# Reading a minibinder interface against a MoaD/ThiS family protein

The target is a MoaD/ThiS family protein from Euzebya.

Target sequence: MASTTVRLPGVLRPAIGGVREVSVNGTTVREAVEDLCRQHPTLTVRLFDEDGHLRRHVLCVHNGATTRLDDELALADGDELAILPAVSGG

Starting minibinder: PDLGSPEAVAERMGIVYQLMDALENGDADALRRLLREIKASPYVSAALEQVAQNTLDYVEARQ

Computed backbone of the complex, before any changes:
Amino acid sequence: MASTTVRLPGVLRPAIGGVREVSVNGTTVREAVEDLCRQHPTLTVRLFDEDGHLRRHVLCVHNGATTRLDDELALADGDELAILPAVSGG
Amino acid sequence: PDLGSPEAVAERMGIVYQLMDALENGDADALRRLLREIKASPYVSAALEQVAQNTLDYVEARQ
């Protein structure tokens, strides 16, 4: 179980009380993003579709690499996560 | 170069955070400088470069 923070874009900030970062826990990156959504349920519909897949206009970045959360990417203390909107067509 | 090193990770995440801040502020000048930095870096993926370019295009269209 690792602990890290997720940096959130300004477009999501009103839905989560104006915070820029949320502390999350998980053994994988996907678990950490799911922990984010457990803490802030309003994000679930913004980040995931009804089938539980990351929406096409949402990017997750783990240590500077984009991910669709398809694989079990291990999370370690000191890793860095961000959520970005795909702004051109998205 | 070692793409998993702490230095490579820090460079890529620094770019990501600057991109997020520049988008939030609508700061096209910052995005243009960031794209020059990205093109000079051996650590930044084509995918992240495309995200930065799309972001600049979005901000410029709204200026």
């Amino acid at each position: 179980m690792a602990s890290t923070t997720v940096r959130l874009p300004g477009v999501l900030r009103p839905a989560i009380g104006g915070v820029r970062e949320v502390s999350v826990n998980g053994t994988t990156v996907r678990e950490a993003v799911e922990d984010l959504c457990r803490q802030h349920p309003t994000l679930t519909v913004r980040l995931f579709d009804e089938d539980g897949h990351l929406r096409r206009h949402v990017l997750c970045v783990h240590n500077g690499a984009t991910t669709r959360l398809d694989d079990e990417l291990a999370l370690a203390d000191g890793d860095e996560l961000a959520i970005l909107p795909a702004v051109s067509g998205g | 170069p070692d793409l998993g090193s702490p230095e490579a990770v820090a460079e890529r995440m620094g770019i990501v955070y600057q991109l997020m801040d520049a988008l939030e502020n609508g700061d096209a000048d910052a995005l243009r400088r960031l794209l020059r930095e990205i093109k000079a870096s051996p650590y930044v993926s084509a995918a992240l470069e495309q995200v930065a370019q799309n972001t600049l295009d979005y901000v410029e269209a709204r200026q």

Nothing here is measured in a laboratory: every structure and every effect on binding is a model's prediction.

## Step 1: Positions 12, 17 and 21

The starting design is our first reference. On its first helix, we put methionine in place of Arg12, alanine in place of Tyr17 and glutamate in place of Asp21. Arg12 hydrogen-bonds to the target's Asn63 backbone, Tyr17 to its Glu80, and Asp21 forms a salt bridge with its Arg7. Is this variant worth pursuing for binding?

No, it is predicted to bind worse. Met12 still rests on the target's Gly64 and Ala17 grazes Arg7, but all three polar links disappear. That probably explains the decline, though we cannot apportion it.

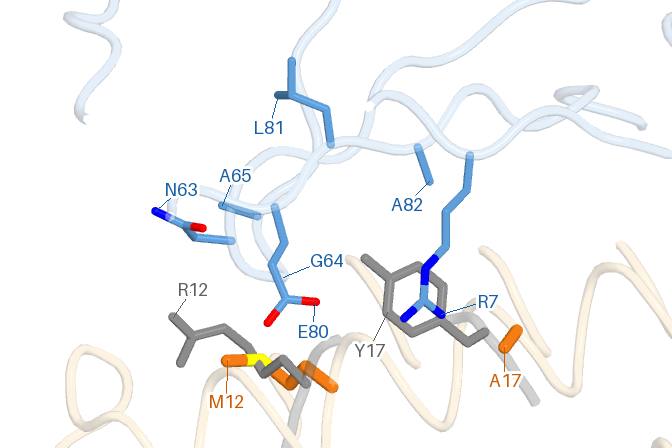
Methionine in place of Arg12 and alanine in place of Tyr17, with old side chains gray, new ones orange and target residues, including Arg7, Asn63 and Glu80, blue. Throughout, dashed lines are the polar contacts of just the one model drawn; some don't hold up in repeat predictions, and the text doesn't count them.

## Step 2: Position 55

The binder's Thr55, on the third helix, only brushes the target's Val87. Does tyrosine in place of Thr55 reduce affinity?

No, predicted affinity increases, and this becomes the reference. Tyr55 lies against the target's Pro85 and Val87 and hydrogen-bonds to the Pro85 backbone. Its ring apparently covers a nonpolar patch that threonine hardly reaches, while its hydroxyl finds a partner.

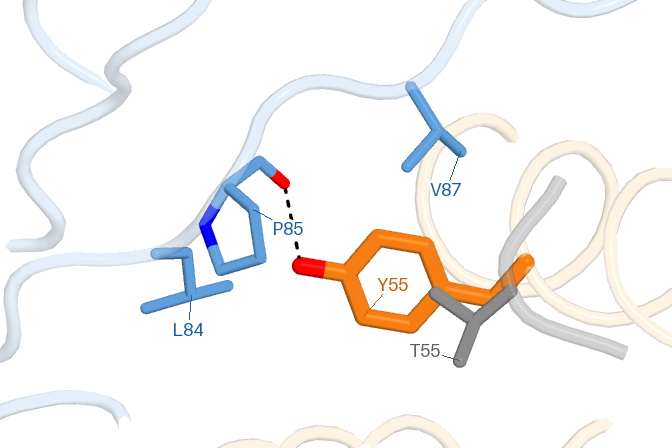
Tyrosine in place of Thr55, beside the target's Leu84, Pro85 and Val87.

## Step 3: Positions 24, 26 and 54

Take aspartate in place of Glu24, leucine in place of Gly26 and glycine in place of Asn54. Glu24 pairs with the target's Arg13, Asn54 skims its Val87 and Gly89, and Gly26, in a binder loop, has no lasting contact. What does this do to the strength of the complex?

Nothing notable, in the prediction, so the reference stands. Asp24 trades the salt bridge for a hydrogen bond to the target's Gly10 backbone, perhaps an even exchange. The other two positions contribute little contact, as before.

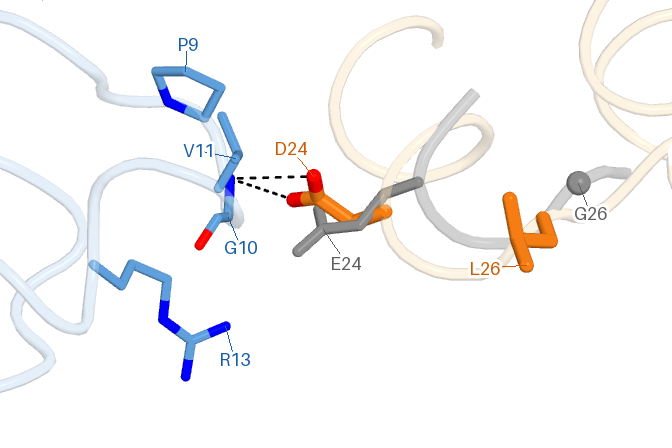
Aspartate in place of Glu24 and leucine in place of Gly26, with the target's Gly10 and Arg13.

## Step 4: Position 47

Ala47, on the binder's third helix, just reaches the target's Thr66. Would we regret ordering arginine in place of Ala47?

Not really; predicted binding is essentially unchanged, and we keep the reference. The longer side chain does settle against Thr66, but an added contact need not bring a gain.

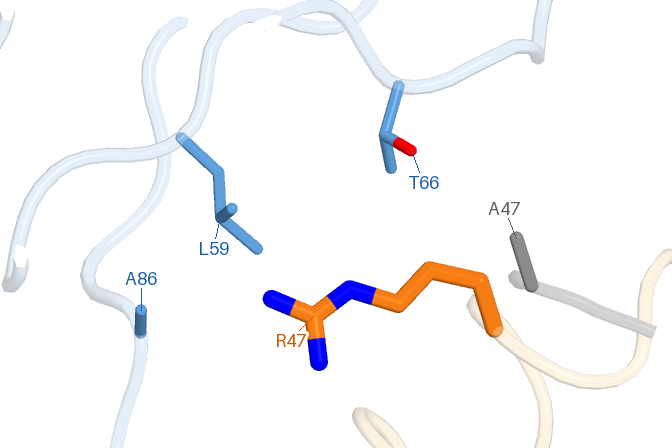
Arginine in place of Ala47, near the target's Leu59 and Thr66.

## Step 5: Positions 47, 51 and 54

Now combine arginine in place of Ala47, isoleucine in place of Val51 and aspartate in place of Asn54. The old residues only graze the target: Ala47 at Thr66, Val51 around Leu59, and Asn54 at Val87 and Gly89. True or false: this would boost affinity.

True, predicted affinity goes up, and all three enter the reference. Arg47 meets the target's Thr66, the larger Ile51 presses on Leu59, and Asp54 hydrogen-bonds to Ser88. Since Arg47 alone changes little, the gain probably needs one or both of the others.

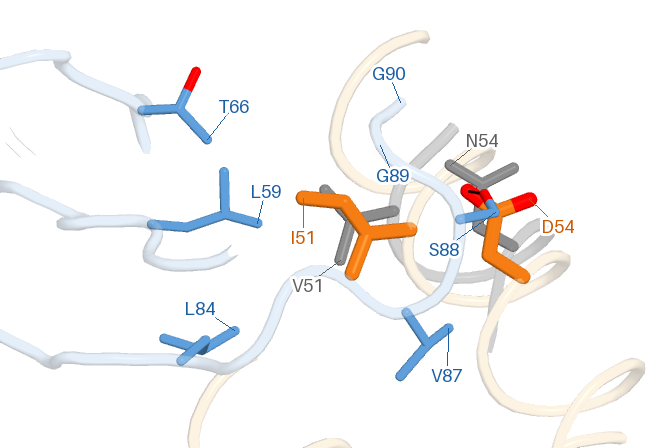
Aspartate in place of Asn54 and isoleucine in place of Val51, with the target's Leu59, Val87 and Ser88.

## Step 6: Positions 24, 55 and 58

Consider proline in place of Glu24, phenylalanine in place of Tyr55 and asparagine in place of Tyr58. Glu24 pairs with the target's Arg13, both tyrosines touch its Val87, and Tyr55 also holds its Pro85. Is this one worth pursuing?

No, it is predicted to bind far worse, and we drop it. Phe55 and Asn58 still touch Val87, but the salt bridge goes, and neither Phe55 nor the binder's Leu23 holds Pro85. Proline may also distort the first helix, so several causes are plausible.

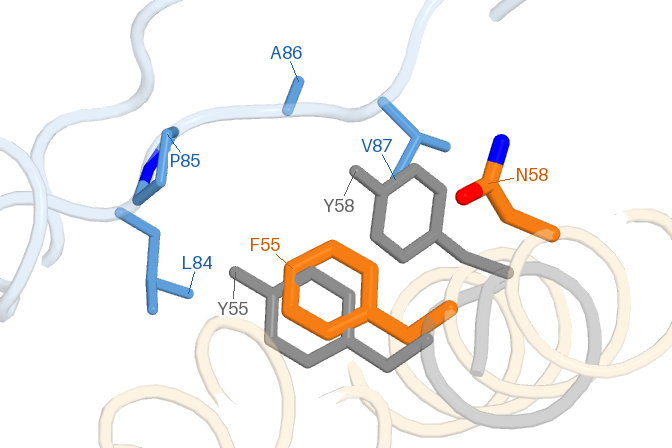
Phenylalanine in place of Tyr55 and asparagine in place of Tyr58, by the target's Pro85 and Val87.

## Step 7: Positions 16, 20 and 23

Next come isoleucine in place of Val16, glutamate in place of Met20 and phenylalanine in place of Leu23. Val16 touches the target's Leu84, Met20 spans its Arg7, Leu8, Ala82 and Leu84, and Leu23 rests on its Pro85. Do these replacements reduce affinity?

Yes, predicted affinity decreases, so none is kept. Ile16 and Phe23 gain contacts, and Glu20 bonds to the target's Gly10 backbone and Arg13, which the binder's Glu24 releases. Yet Glu20 leaves the target's Arg7, Leu8 and Ala82. A charge may be a poor substitute for methionine's broad nonpolar packing.

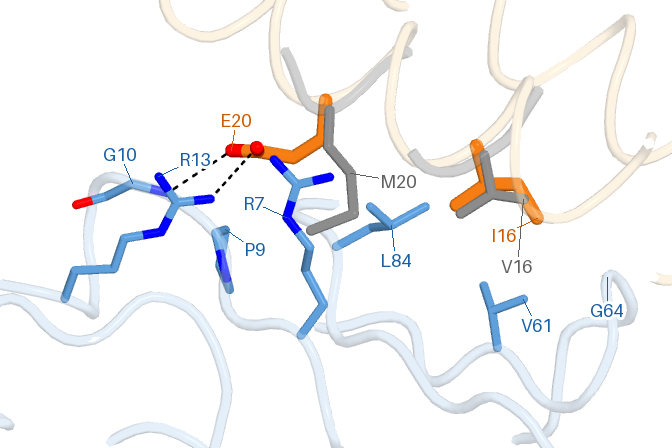
Glutamate in place of Met20 and isoleucine in place of Val16, with the target's Gly10, Arg13, Val61 and Leu84.

## Step 8: Positions 47 and 55

Arg47 leans on the target's Thr66, and Tyr55 on its Pro85 and Val87. What do alanine in place of Arg47 and leucine in place of Tyr55 do to the complex?

They weaken it in the model, and the reference stays. Ala47 hardly reaches Thr66, while Leu55 keeps Val87 but loses both packing and the hydrogen bond at Pro85. Given step 4, losing tyrosine is the likelier cause.

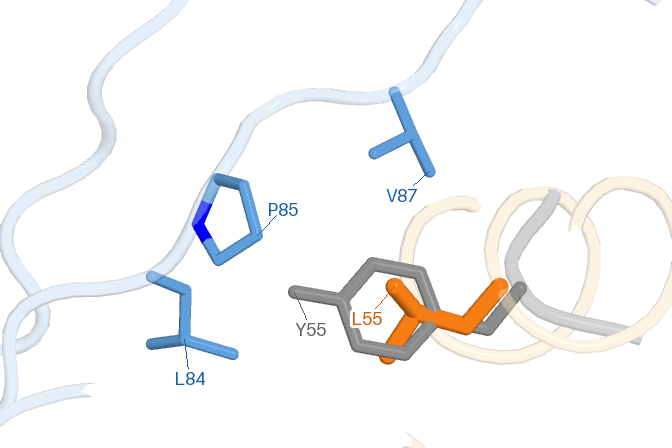
Leucine in place of Tyr55, near the target's Pro85 and Val87.

## Step 9: Positions 47 and 48

Try tyrosine in place of both Arg47, which contacts the target's Thr66, and Leu48, which skims its Gly64. Would we regret this order?

Probably; predicted binding gets worse, so we leave it. Both rings touch Thr66, and Tyr48 hydrogen-bonds to the Gly64 backbone. These added contacts do not explain the decline.

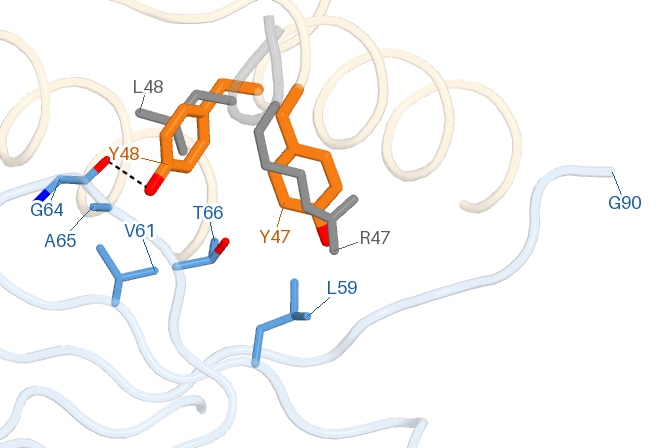
Tyrosines in place of Arg47 and Leu48, by the target's Gly64 and Thr66.

## Step 10: Positions 39 and 54

Lys39, on the binder's second helix, makes no stable target contact, while Asp54 hydrogen-bonds to the target's Ser88. True or false: arginine in place of Lys39 with asparagine in place of Asp54 would boost affinity.

False; predicted affinity stays level, and the reference holds. Arg39 remains uninvolved, and Asn54 leaves Ser88 for the target's Val87. The Ser88 bond looks dispensable, which hints that Ile51 matters more in step 5.

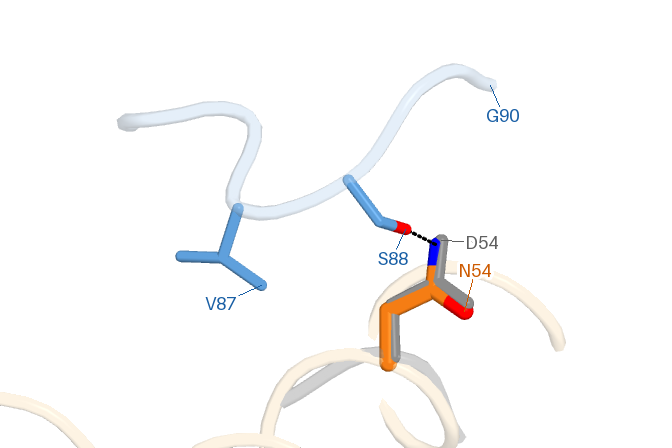
Asparagine in place of Asp54, near the target's Val87 and Ser88.

## Step 11: Position 24

Glu24 forms a salt bridge with the target's Arg13. Is aspartate in place of Glu24, on its own, worth pursuing?

Not for binding; the prediction is about the same, so Glu24 stays. Asp24 keeps the bridge and adds a hydrogen bond to the target's Gly10 backbone. Either acid seems to suit this spot.

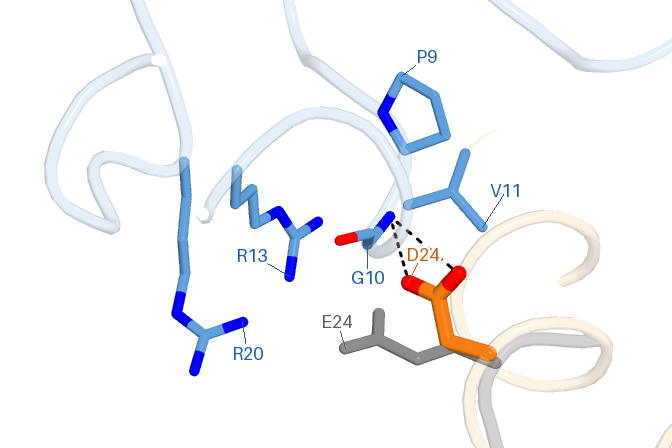
Aspartate in place of Glu24, beside the target's Gly10 and Arg13.

## Step 12: Positions 51 and 55

Ile51 sits against the target's Leu59, and Tyr55 against its Pro85 and Val87. Do histidine in place of Ile51 and serine in place of Tyr55 reduce affinity?

Yes, predicted affinity falls sharply, and both are discarded. His51 shifts to the target's Leu84, Ser55 scarcely reaches Val87, and the binder's Leu23 loses Pro85. The binder's Arg47 also approaches the target's like-charged Arg68. These more polar replacements probably leave the nonpolar surface poorly covered.

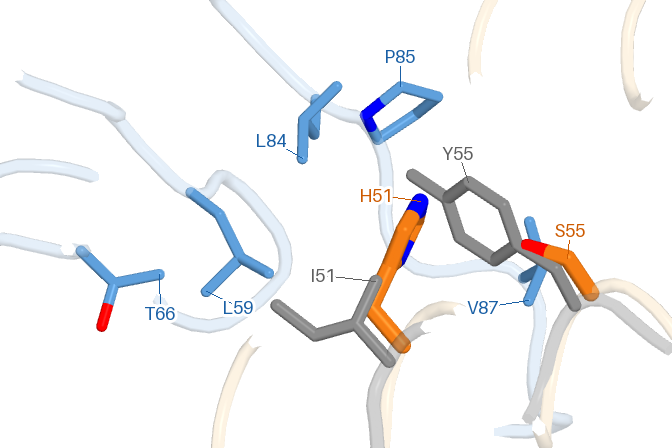
Histidine in place of Ile51 and serine in place of Tyr55, with the target's Leu59, Leu84, Pro85 and Val87.

## Step 13: Positions 16, 24 and 48

We put phenylalanine in place of Val16, glutamine in place of Glu24 and arginine in place of Leu48. The old residues respectively touch the target's Leu84, pair with Arg13 and graze Gly64. What happens to the strength of the complex?

It is predicted to weaken greatly, so the reference remains. The binder sits differently, with Phe16 on the target's Val87 and Ser88, Arg48 brushing them, and Gln24 without a partner. Perhaps the bulkier side chains cannot fit the original arrangement.

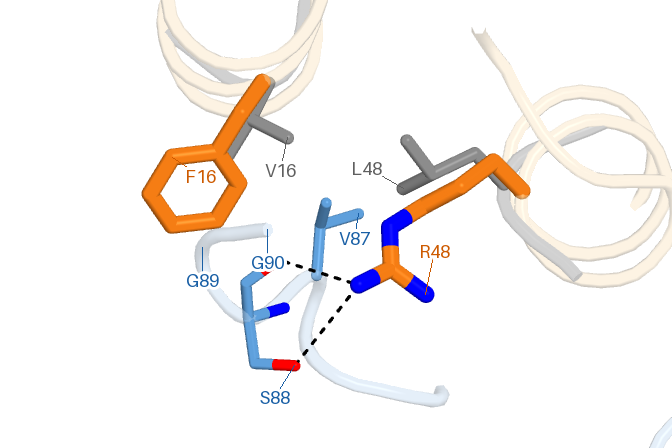
Phenylalanine in place of Val16 and arginine in place of Leu48, with the old binder laid onto the new pose near the target's Val87 and Ser88.

## Step 14: Positions 24 and 38

Glu24 pairs with the target's Arg13, while Ile38, on the binder's second helix, has no lasting target contact. Would we regret aspartate in place of Glu24 together with alanine in place of Ile38?

No, predicted binding improves, and this becomes the reference. Asp24 hydrogen-bonds to the target's Gly10 backbone without the salt bridge, and Ala38 stays off the interface. Since Asp24 alone is neutral, Ala38 or the pairing seems responsible, though the contacts do not show how.

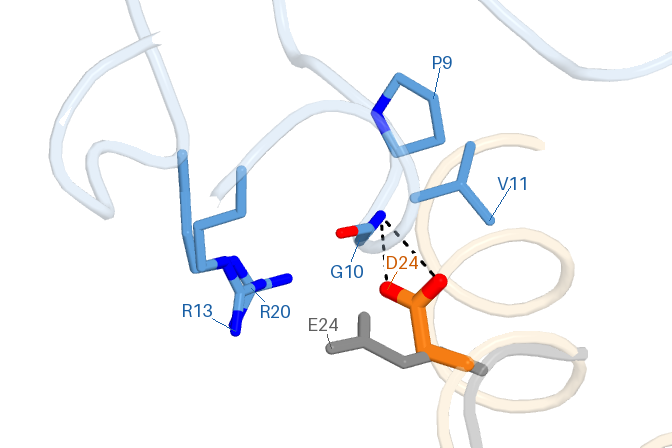
Aspartate in place of Glu24, with the target's Gly10, Arg13 and Arg20.

## Step 15: Positions 25, 44 and 49

Take aspartate in place of Asn25, alanine in place of Val44 and arginine in place of Glu49. None of these binder residues steadily touches the target. True or false: affinity would rise.

False; predicted affinity holds level, and we carry none forward. The new side chains also lack target partners, which probably explains the indifference.

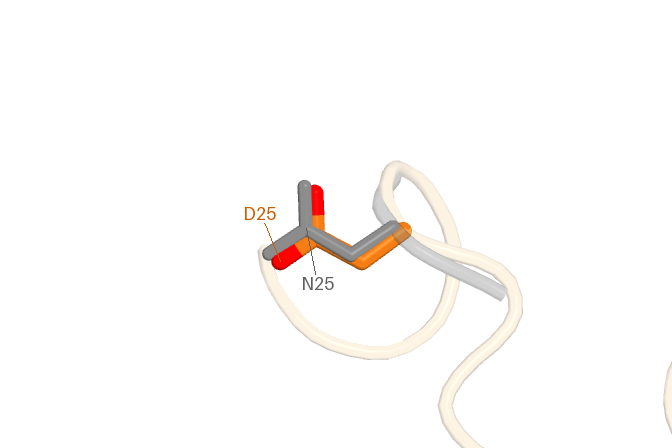
Aspartate in place of Asn25, with no target residue close enough to draw.

## Step 16: Positions 17, 24 and 55

Now we have threonine in place of Tyr17, serine in place of Asp24 and phenylalanine in place of Tyr55. The old residues hydrogen-bond to the target's Glu80, Gly10 and Pro85, respectively. Is this variant worth pursuing?

No, it is predicted to bind much worse, and the reference stands. Thr17 bonds to the target's Arg7 and Phe55 still covers Pro85 and Val87, but all three original hydrogen bonds vanish. Ring packing alone apparently cannot hold the line, although no single loss can be blamed.

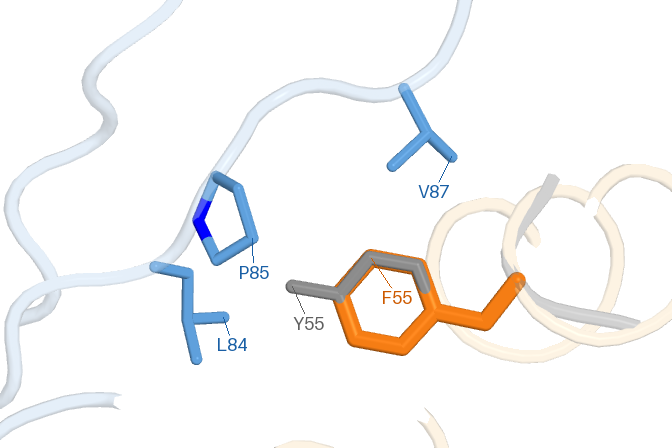
Phenylalanine in place of Tyr55, beside the target's Pro85 and Val87.

## Step 17: Position 25

Asn25, on the binder's first helix, has no stable target partner. Does aspartate in place of Asn25 alone reduce affinity?

No, predicted affinity seems steady, and Asn25 stays. The added charge finds no partner either.

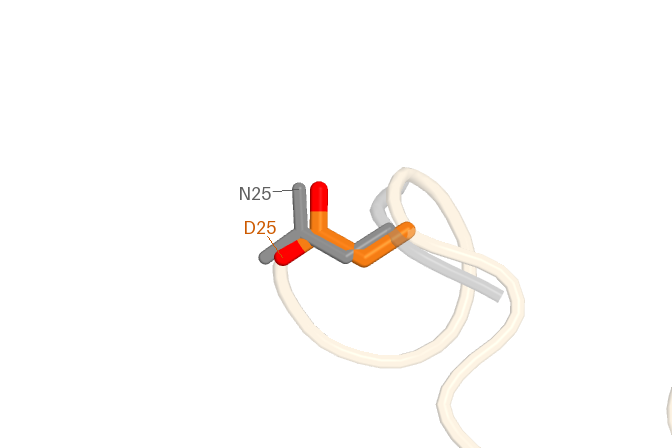
Aspartate in place of Asn25, with no target residue nearby.

## Step 18: Positions 11 and 25

Glu11, on the same helix, also lacks a regular target contact. What does aspartate in place of both Glu11 and Asn25 do to the complex?

Nothing notable is predicted, so we keep the reference. Neither aspartate engages the target.

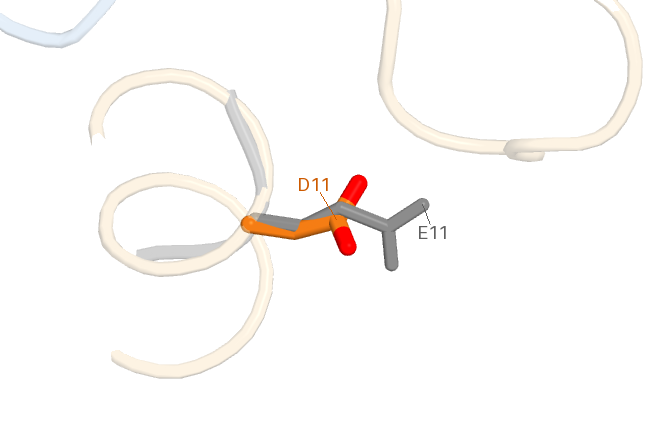
Aspartate in place of Glu11, with no target residue within drawing range.

## Step 19: Positions 25 and 49

Neither Asn25 nor Glu49, on the binder's third helix, holds the target. Would we regret aspartate in place of Asn25 with arginine in place of Glu49?

Not really; predicted binding is about unchanged, and the reference stays. Even the charge reversal seems tolerated, presumably because neither new residue contacts the target.

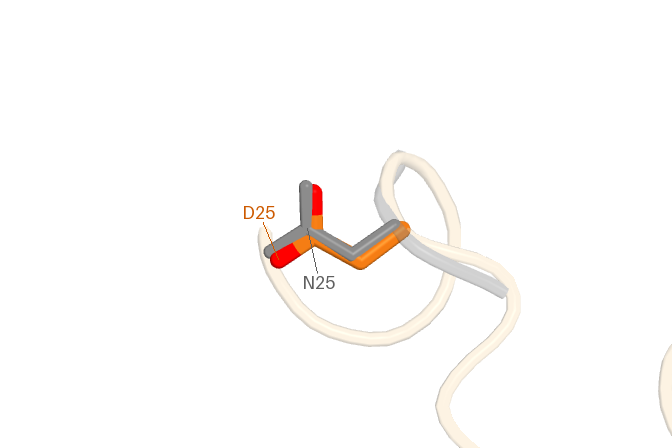
Aspartate in place of Asn25, again with no target residue near enough to show.

## What this target wants from a binder

The best design comes from step 14: PDLGSPEAVAERMGIVYQLMDALDNGDADALRRLLREAKASPYVSARLEQIAQDYLDYVEARQ

It carries Asp24, Ala38, Arg47, Ile51, Asp54 and Tyr55. It is predicted to bind far better than the start, and its interface is modelled with confidence.

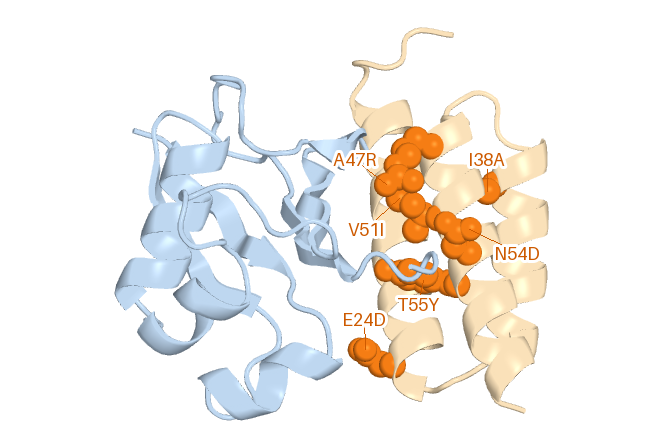
The final complex, with the target pale blue, the binder pale orange and side chains that differ from the start as orange spheres.

The predictions favor nonpolar packing edged with hydrogen bonds. The clearest case is the binder's Tyr55, which covers the target's Pro85 and Val87 and bonds to the Pro85 backbone. Every variant lacking it after step 2 fares worse, though each carries other replacements. Around it, the models support nonpolar binder side chains: Val16 on the target's Leu84, Met20 across its Arg7 to Pro9, Ala82 and Leu84, Leu23 on Pro85 and Ile51 on Leu59, with Tyr58's ring on Val87.

At the edges, they favor keeping the binder's Arg12 for the target's Asn63 backbone, Tyr17 for Glu80, and an acid at position 24 for Gly10 or Arg13. Binder positions 11, 25, 49 and 54 appear tolerant, and neither Arg47 nor Asp54 keeps a firm contact in the final model. Ala38 is retained without an evident mechanism.

On the evidence of combined replacements, the predictions disfavor stripping those hydrogen bonds, putting charged or polar residues at binder positions 20 and 51, and placing very bulky ones at 16 and 48. More contacts alone do not ensure better predicted binding.